# Fitting a nanobody to an HPA2-related acetyltransferase

How can a binder cover greasy side chains when charged ones lie right beside them? This site on an acetyltransferase of the histone acetyltransferase HPA2 family mixes leucines and aromatic rings with acids and an arginine, and burying a charge without a partner is costly. All structures and binding changes described here come from computation, with no laboratory measurement.

Target sequence: MEFRVAEYADFQSVAQLHAESWQTAYKGIMRQSYLDETVLEDKQLIWQTRLLNPPFSQHVLVAEEDGKLLGFICLFGNHNVDYGTIIDNLHVTPEAQRRGIAKQLIIQAVKWAEKFYPDNGVFLEVLADNANAIKFYEALGGNRELKQRMESPCGKYLDEYLYTWKRPAELSEGCNVLA

Starting nanobody: EVQLVESGGGLVQPGGSLRLSCAASGFTFSGYADYWVRQAPGKGLEWVATIRQASGSTYYVDSVKGRFTISRDNAKKSLYLQMNSLRAEDTAVYYCAREVSESMSGNYGSLSGLYRGQGTLVTVSS

Modelled complex:
Amino acid sequence: MEFRVAEYADFQSVAQLHAESWQTAYKGIMRQSYLDETVLEDKQLIWQTRLLNPPFSQHVLVAEEDGKLLGFICLFGNHNVDYGTIIDNLHVTPEAQRRGIAKQLIIQAVKWAEKFYPDNGVFLEVLADNANAIKFYEALGGNRELKQRMESPCGKYLDEYLYTWKRPAELSEGCNVLA
Amino acid sequence: EVQLVESGGGLVQPGGSLRLSCAASGFTFSGYADYWVRQAPGKGLEWVATIRQASGSTYYVDSVKGRFTISRDNAKKSLYLQMNSLRAEDTAVYYCAREVSESMSGNYGSLSGLYRGQGTLVTVSS
């Protein structure tokens, strides 16, 4: 198991994992035609461009074993003046779930945030209907700040919660307690 | 509701120029990036250009570097693609797209993603 910074050559693997994660996790939540016909193309476009010439504030880590991508995490430092650094994406394969790889990706990514954005908070948004993710982030010490309704890429309106930590170290500490 | 509406396509001779426009409406949240993508007849979707919302940095596929320019007017909520020195290979339906800045944690997360317009046809032919 290795954790490394993503490179341009990873964009297709990351896009594939991202799309497959949506096809599984958001089945019954997002419009099926979007998941079946469109999501892979969207993720390929996003990741090709994100990994081509990433700004300093973008941090993408992959978890890899025997040349196989098992998960990835994406952060943007100082993304919001009030809430700080965003965890924009965190996805692991079904086989990597229950191996603690999502938590390990957070631990590694938080080291980067602690180094370069130590006085910023960390935040993310989670679907209100995603009970497993909500339980996971609350167990890591996340604070629910607000609920917002937004139009999703498939056209459906969905509700999201904003979760925050005041400092990257608080999220790192939450990961150690959860062990 | 969010909408992206492309315009400015048409028939043009090789060596000519066109300016595509994309009017954005209904977005109530920040974007990460705006894109132009294209689909030639019988081909898959090809990325053409990106402009990042925060930095204004631009990126292009190699086949259009030096000929195409992506730009944005925040006051008009519009995205543009200036296409110069057009070639037959540039014939395609051109789409604008916007990536919005919401958190995306798949197994544990929320929605953000790419919103696309309906496209505008550019034909480069003698």
């Amino acid at each position: 198991m290795e954790f490394r910074v993503a490179e341009y050559a990873d964009f297709q693997s990351v896009a594939q994992l991202h799309a497959e994660s949506w096809q599984t996790a958001y089945k019954g939540i997002m419009r099926q035609s979007y998941l079946d016909e469109t999501v892979l193309e969207d993720k390929q476009l996003i990741w090709q461009t994100r990994l081509l010439n990433p700004p300093f504030s973008q941090h993408v880590l992959v978890a890899e074993e025997d040349g196989k991508l098992l998960g990835f995490i994406c952060l943007f430092g100082n993304h919001n003046v009030d809430y700080g650094t965003i965890i924009d994406n965190l996805h692991v394969t079904p086989e990597a779930q229950r191996r603690g790889i999502a938590k390990q990706l957070i631990i590694q990514a938080v080291k980067w945030a602690e180094k370069f954005y130590p006085d910023n908070g960390v935040f993310l948004e989670v679907l209100a209907d995603n009970a497993n993710a909500i339980k996971f982030y609350e167990a890591l010490g996340g604070n629910r700040e607000l609920k917002q309704r937004m139009e999703s890429p498939c056209g459906k309106y969905l509700d999201e919660y904003l979760y925050t930590w005041k400092r990257p170290a608080e999220l790192s500490e939450g990961c150690n307690v959860l062990a | 509701e969010v909408q992206l509406v492309e315009s400015g396509g048409g028939l043009v001779q090789p060596g000519g120029s066109l300016r595509l426009s994309c009017a954005a409406s209904g977005f109530t949240f920040s974007g990460y990036a705006d894109y132009w993508v294209r689909q030639a007849p019988g081909k898959g979707l090809e990325w053409v250009a990106t402009i990042r919302q925060a930095s204004g940095s631009t990126y292009y596929v190699d086949s259009v570097k030096g000929r195409f320019t992506i730009s944005r007017d925040n006051a008009k909520k519009s995205l543009y693609l200036q296409m110069n020195s057009l070639r037959a290979e540039d014939t395609a339906v051109y789409y604008c797209a916007r990536e919005v800045s919401e958190s995306m944690s798949g197994n544990y997360g929320s929605l953000s993603g790419l919103y696309r317009g309906q496209g505008t046809l550019v034909t480069v032919s003698s």

Numbering runs sequentially along each chain, not by an antibody scheme. Substitutions are always in the binder, and each mutant is built from and compared with the baseline, the best design so far.

## The CDR loops, the target helix and the adjoining cleft

What does Y108->G do in CDR3, where the tyrosine nestles among target A102, A133, F136 and Y137?

Prediction: The modelled interaction is about the same, and the baseline stays. Glycine only grazes target L90 and H91. The loop loses some hydrogen bonds, while binder S112 gains one to target D88 and binder L111 meets target E160, which may compensate.

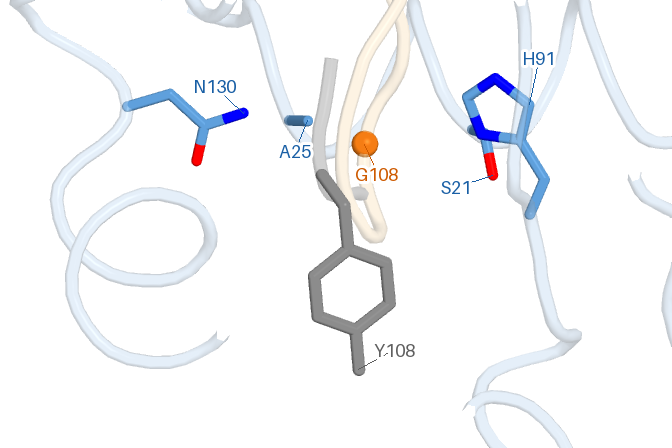
Y108->G near target S21, A25, H91 and N130, with the old side chain gray, the new residue orange and the target blue. The close-ups each come from a single predicted structure, whose polar contacts are dashed; only those that persist from model to model count as bonds in the text.

CDR2's Y59 rests on target L52 and N53 and hydrogen-bonds to the latter's backbone. What follows from Y59->R?

Prediction: The modelled interaction gets weaker. No reliable pose emerges, but a flexible, charged chain probably covers this patch less well than a ring.

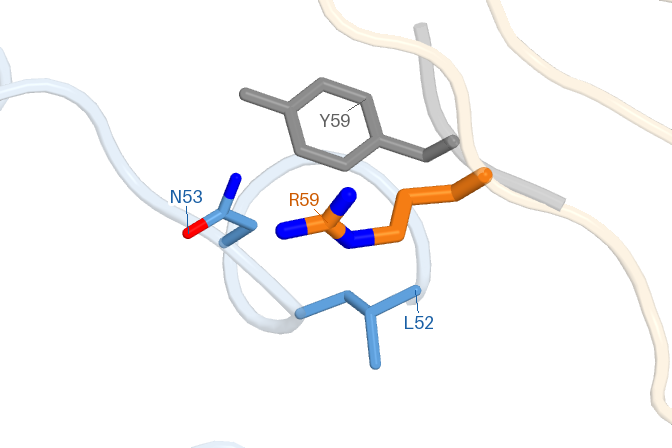
Y59->R beside target L52 and N53.

How does E99->A fare, given that this CDR3 glutamate touches target I46 and forms a salt bridge with target R50?

Prediction: The mutant is less likely to bind, by the model. Its placement is uncertain, though alanine cannot pair with arginine, a plausible cause.

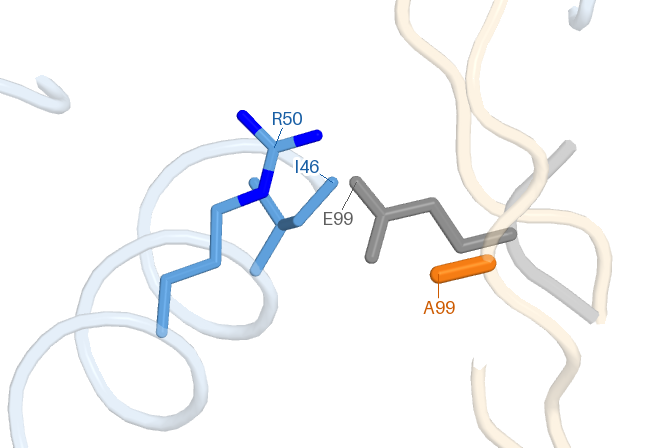
E99->A beside target I46 and R50.

CDR1's Y35 lies against L45 and T49 on a target helix, hydrogen-bonding to the threonine. What about Y35->R?

Prediction: Modelled binding weakens, and the new contacts are unresolved. Arginine may be a poor match for a surface that fits tyrosine's ring and hydroxyl.

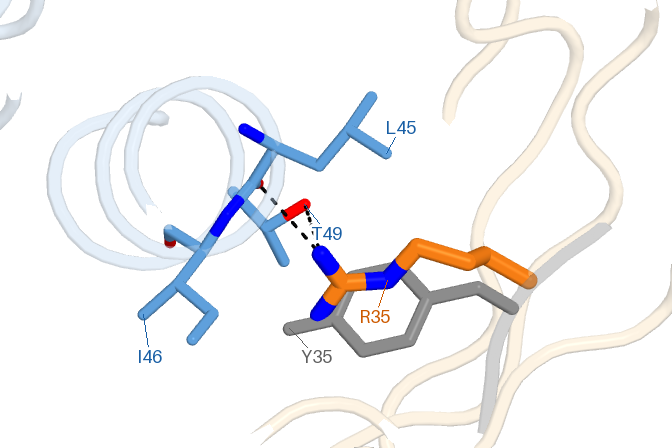
Y35->R with target L45, I46 and T49.

What happens with G106->P, where the CDR3 backbone hydrogen-bonds to target Y26, L90 and H91?

Prediction: The modelled interaction gets much weaker, with no dependable structure. Proline lacks an amide hydrogen and restricts the backbone, so it likely disrupts this turn.

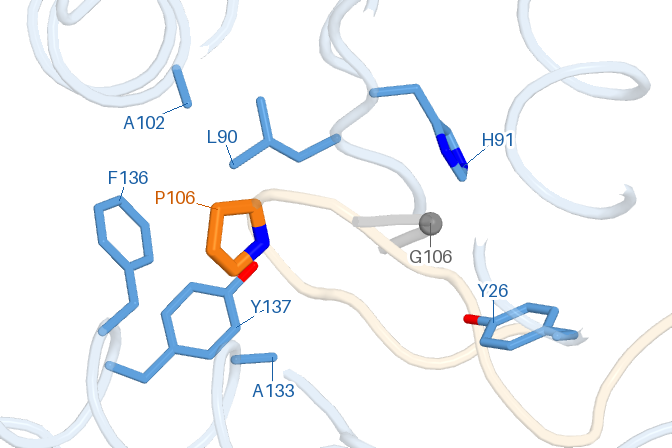
G106->P overlaid on the earlier pose, near target Y26, L90 and H91.

CDR2's R52 touches target P55, while binder E99 pairs with target R50. What comes of combining R52->G and E99->R?

Prediction: Binding becomes far less likely, by the model, and the pose is unsettled. Two facing arginines would be expected to repel, but losing the CDR2 side chain may also matter.

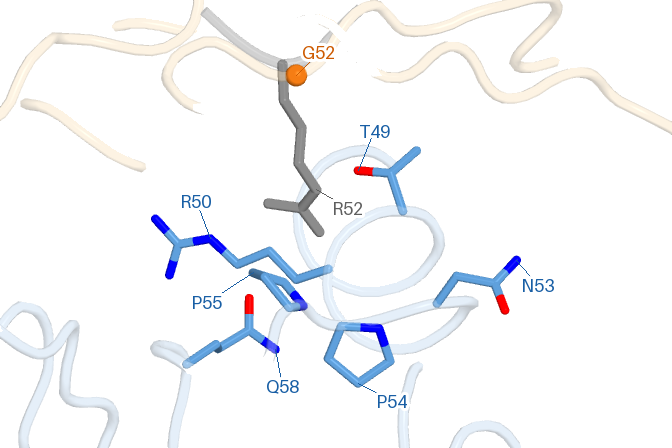
R52->G near target R50, N53 and P55.

What if Y59->F, over target L52 and N53, accompanies G113->V, at a CDR3 glycine that skims target K43 and P153?

Prediction: The modelled interaction weakens. Without a trustworthy pose, either the missing hydroxyl or crowding by valine could be responsible.

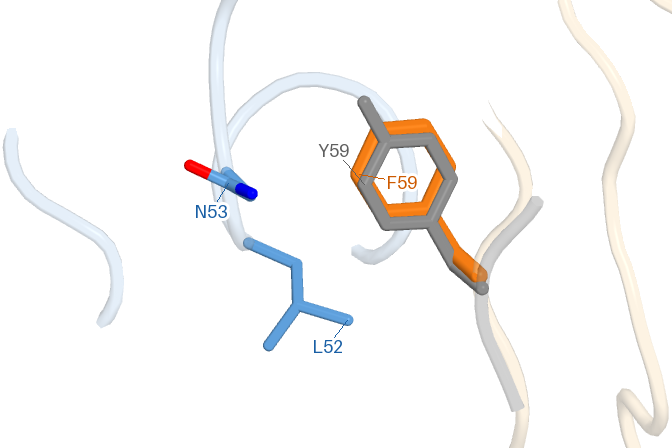
Y59->F beside target L52 and N53.

How does Y35->W play out at the tyrosine covering target L45 and T49?

Prediction: This mutant is less likely to bind, by the model, and cannot be placed with confidence. Taken with the arginine result, this suggests that tyrosine's size and hydroxyl matter more than bulk or aromatic character alone.

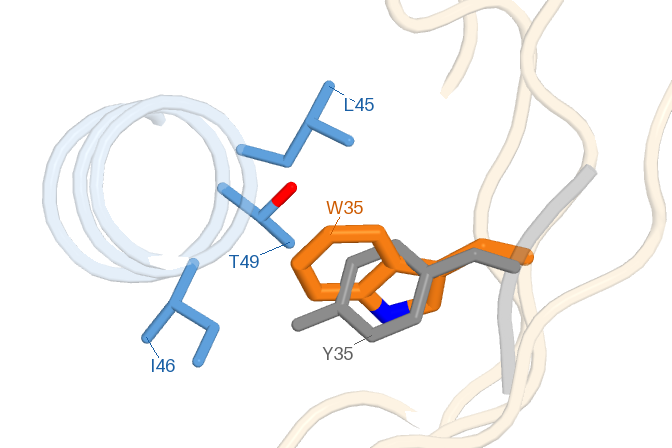
Y35->W with target L45, I46 and T49.

In CDR3, E99 bridges to target R50, and the M104 backbone bonds to target D88 and L90. What do E99->I and M104->E do together?

Prediction: Modelled binding is much weaker, its geometry unclear. Isoleucine forfeits the salt bridge, and the new glutamate may be repelled by target D88 or E125, but their effects cannot be separated.

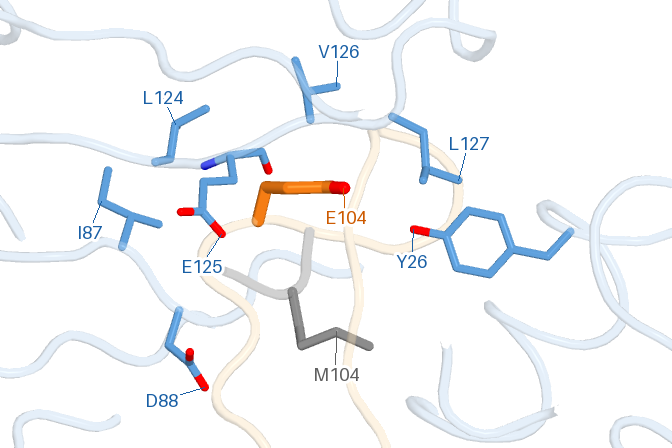
M104->E overlaid on the earlier pose, near target D88, E125 and L127.

CDR1's Y32 contacts target R50, F76, H79 and D88, and the backbone of CDR3's G109 bonds to target Y26 and N130. What of Y32->D with G109->T?

Prediction: The pair is far less likely to bind, by the model, and yields no clear arrangement. Aspartate removes a ring and puts acid near acid, while threonine may strain the loop.

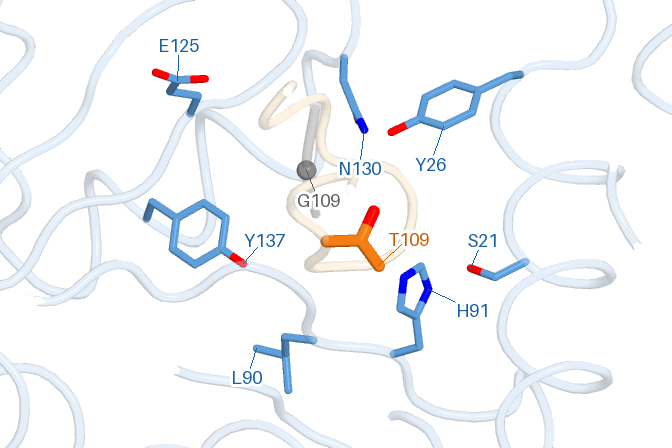
G109->T near target Y26, H91 and N130.

What does E99->D change, shortening the acid that meets target I46 and R50?

Prediction: The modelled interaction gets stronger, and this becomes the baseline. Aspartate keeps both contacts, including the salt bridge. Binder R52 gains a hydrogen bond to the target L52 backbone, while binder G109 and S110 lose contacts with target N130, E125 and V126. A shorter acid may seat the nanobody better, though the contacts alone do not explain the gain.

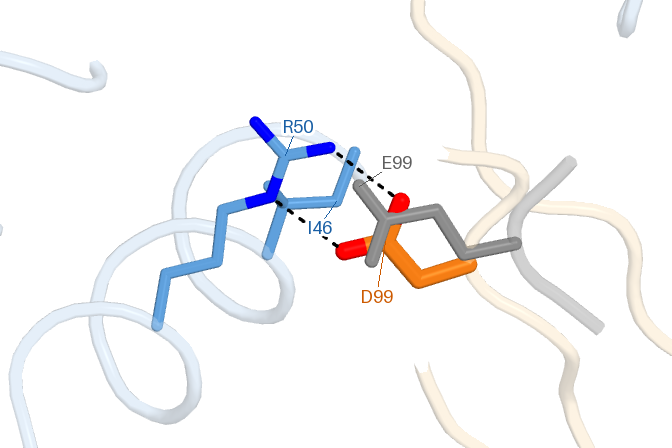
E99->D beside target I46 and R50.

CDR3's L114 sits against target D42, L45 and I46. How does L114->Y turn out?

Prediction: The modelled interaction gets much weaker. No firm pose is available, but a long, rigid tyrosine may not fit where leucine meets the helix.

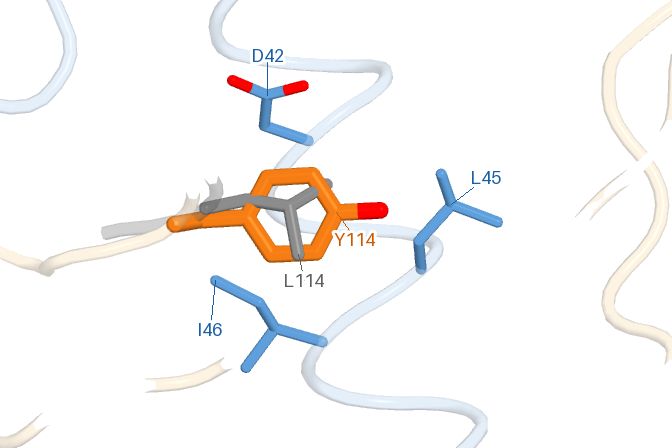
L114->Y with target D42, L45 and I46.

## CDR3 and the target's acidic strands

What is the effect of E102->S, at a glutamate lightly touching target H79 and E125?

Prediction: The mutant is more likely to bind, by the model, and is carried forward alongside D99. The serine's backbone hydrogen-bonds to target D88. Removing a negative charge near target D88 and E125 probably relieves repulsion.

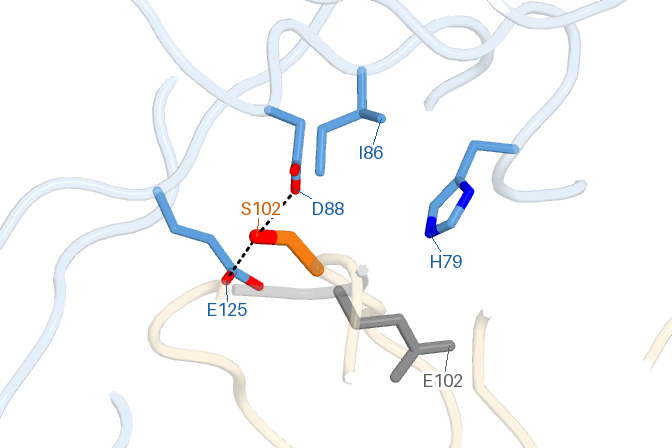
E102->S among target H79, I86, D88 and E125.

Binder S103 brushes target E125, and binder S112 hydrogen-bonds to target R50 and D88. What results from S103->R plus S112->L?

Prediction: Modelled binding gets weaker. Arginine forms a salt bridge with target E125 and contacts target M150, but leucine only skims target W22 and K43, and binder T50 loses touch with target T49. The lost serine hydrogen bonds may outweigh the new charge pair.

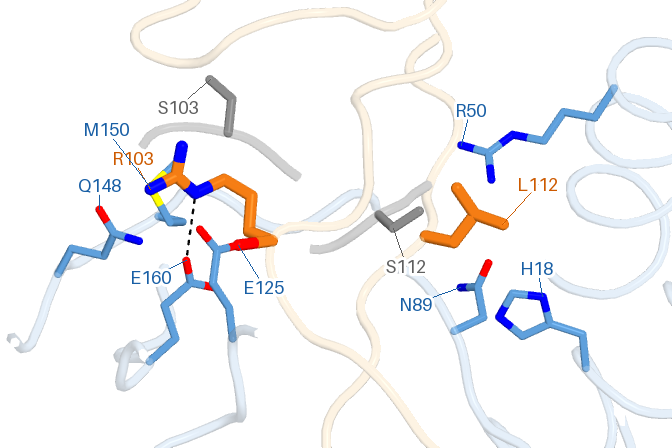
S112->L and S103->R with target R50, E125 and M150.

Binder Y32 now leans on target R50 and F76 and hydrogen-bonds to target Q58. What if Y32->S joins S103->A, at the serine grazing target E125?

Prediction: Binding is far less likely, by the model. Binder S32 holds no lasting contact, binder T50 again leaves target T49, and the alanine still grazes target E125. The missing ring is the likelier cause, though neither substitution is tested alone.

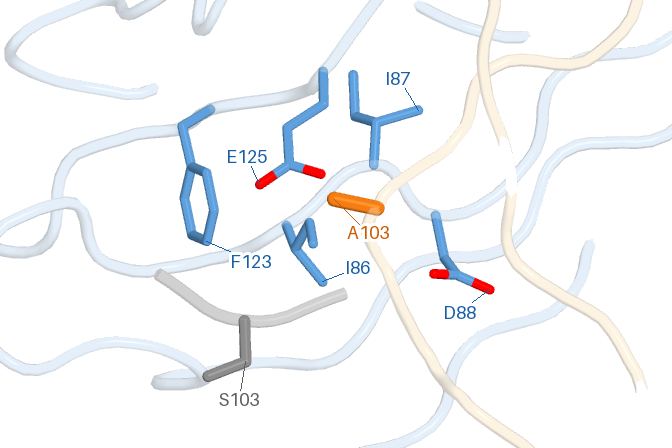
S103->A near target I86, D88 and E125, with the old binder overlaid on the new pose.

What about G109->I, at a glycine now making only faint contact with target E160?

Prediction: The modelled interaction weakens. Isoleucine does settle against target A25 and Y26, so its contacts do not explain the loss. As with threonine, a branched residue may restrict a backbone that needs glycine's freedom.

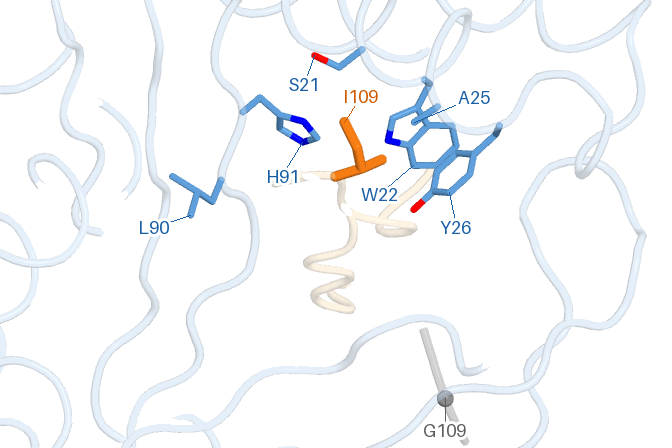
G109->I near target W22, A25 and Y26, with the old binder overlaid on the new pose.

In this baseline, binder Y108 merely brushes target Q148 and M150, while binder L111 contacts target L127, S152, P153 and E160. What do Y108->G and L111->M bring?

Prediction: The modelled interaction gets much stronger, and both are kept. Methionine retains target L127, S152 and P153, reaches target W22, Y26 and M30, and bonds backbone to backbone with target E151. Glycine just grazes target Q148. Binder M104 gains contacts with target E125 and M150, and binder Y32 rests against target Q58. Flexible methionine may suit the aromatic pocket while glycine lets the loop settle. Y108->G alone is neutral in the starting design, but its surroundings differ there, so the credit belongs to the pair.

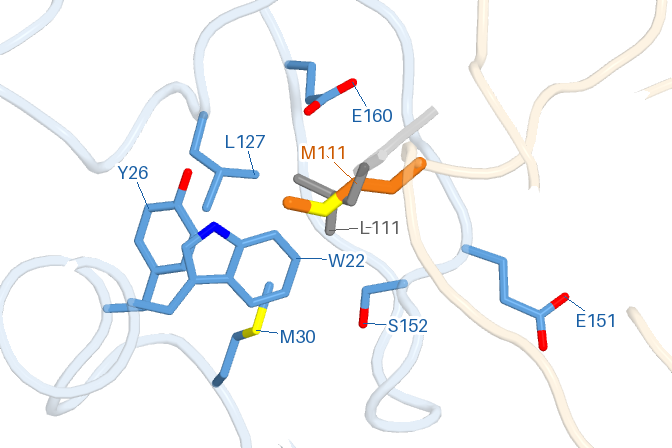
L111->M among target W22, Y26, M30, L127 and E151.

## The whole interface

The best design carries E99->D, E102->S, Y108->G and L111->M. Its interface is confidently modelled, and its predicted interaction is far stronger than the starting nanobody's.

Final nanobody: EVQLVESGGGLVQPGGSLRLSCAASGFTFSGYADYWVRQAPGKGLEWVATIRQASGSTYYVDSVKGRFTISRDNAKKSLYLQMNSLRAEDTAVYYCARDVSSSMSGNGGSMSGLYRGQGTLVTVSS

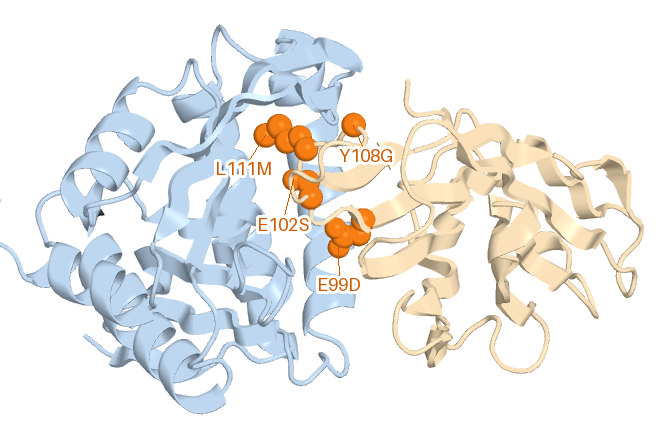
The final complex, with the target pale blue, the binder pale orange and the changed side chains as orange spheres.

Along the target helix and its adjoining loop, the predictions favor an acid at binder position 99, preferably aspartate, facing target R50. Around it they favor tyrosines at 32, 35 and 59 and leucine at 114. Binder R116, never varied, adds salt bridges to target E41 and D42.

Across the strands, they favor a small neutral residue at binder position 102 and a polar S112 facing target D88. Binder M104 lies over target L146, M150 and L162, while binder M111, paired with G108, fills the pocket at target W22, Y26 and M30. They disfavor acids near target D88 and E125, proline at binder position 106, branched residues at 109, and tyrosine in place of the leucine at 114.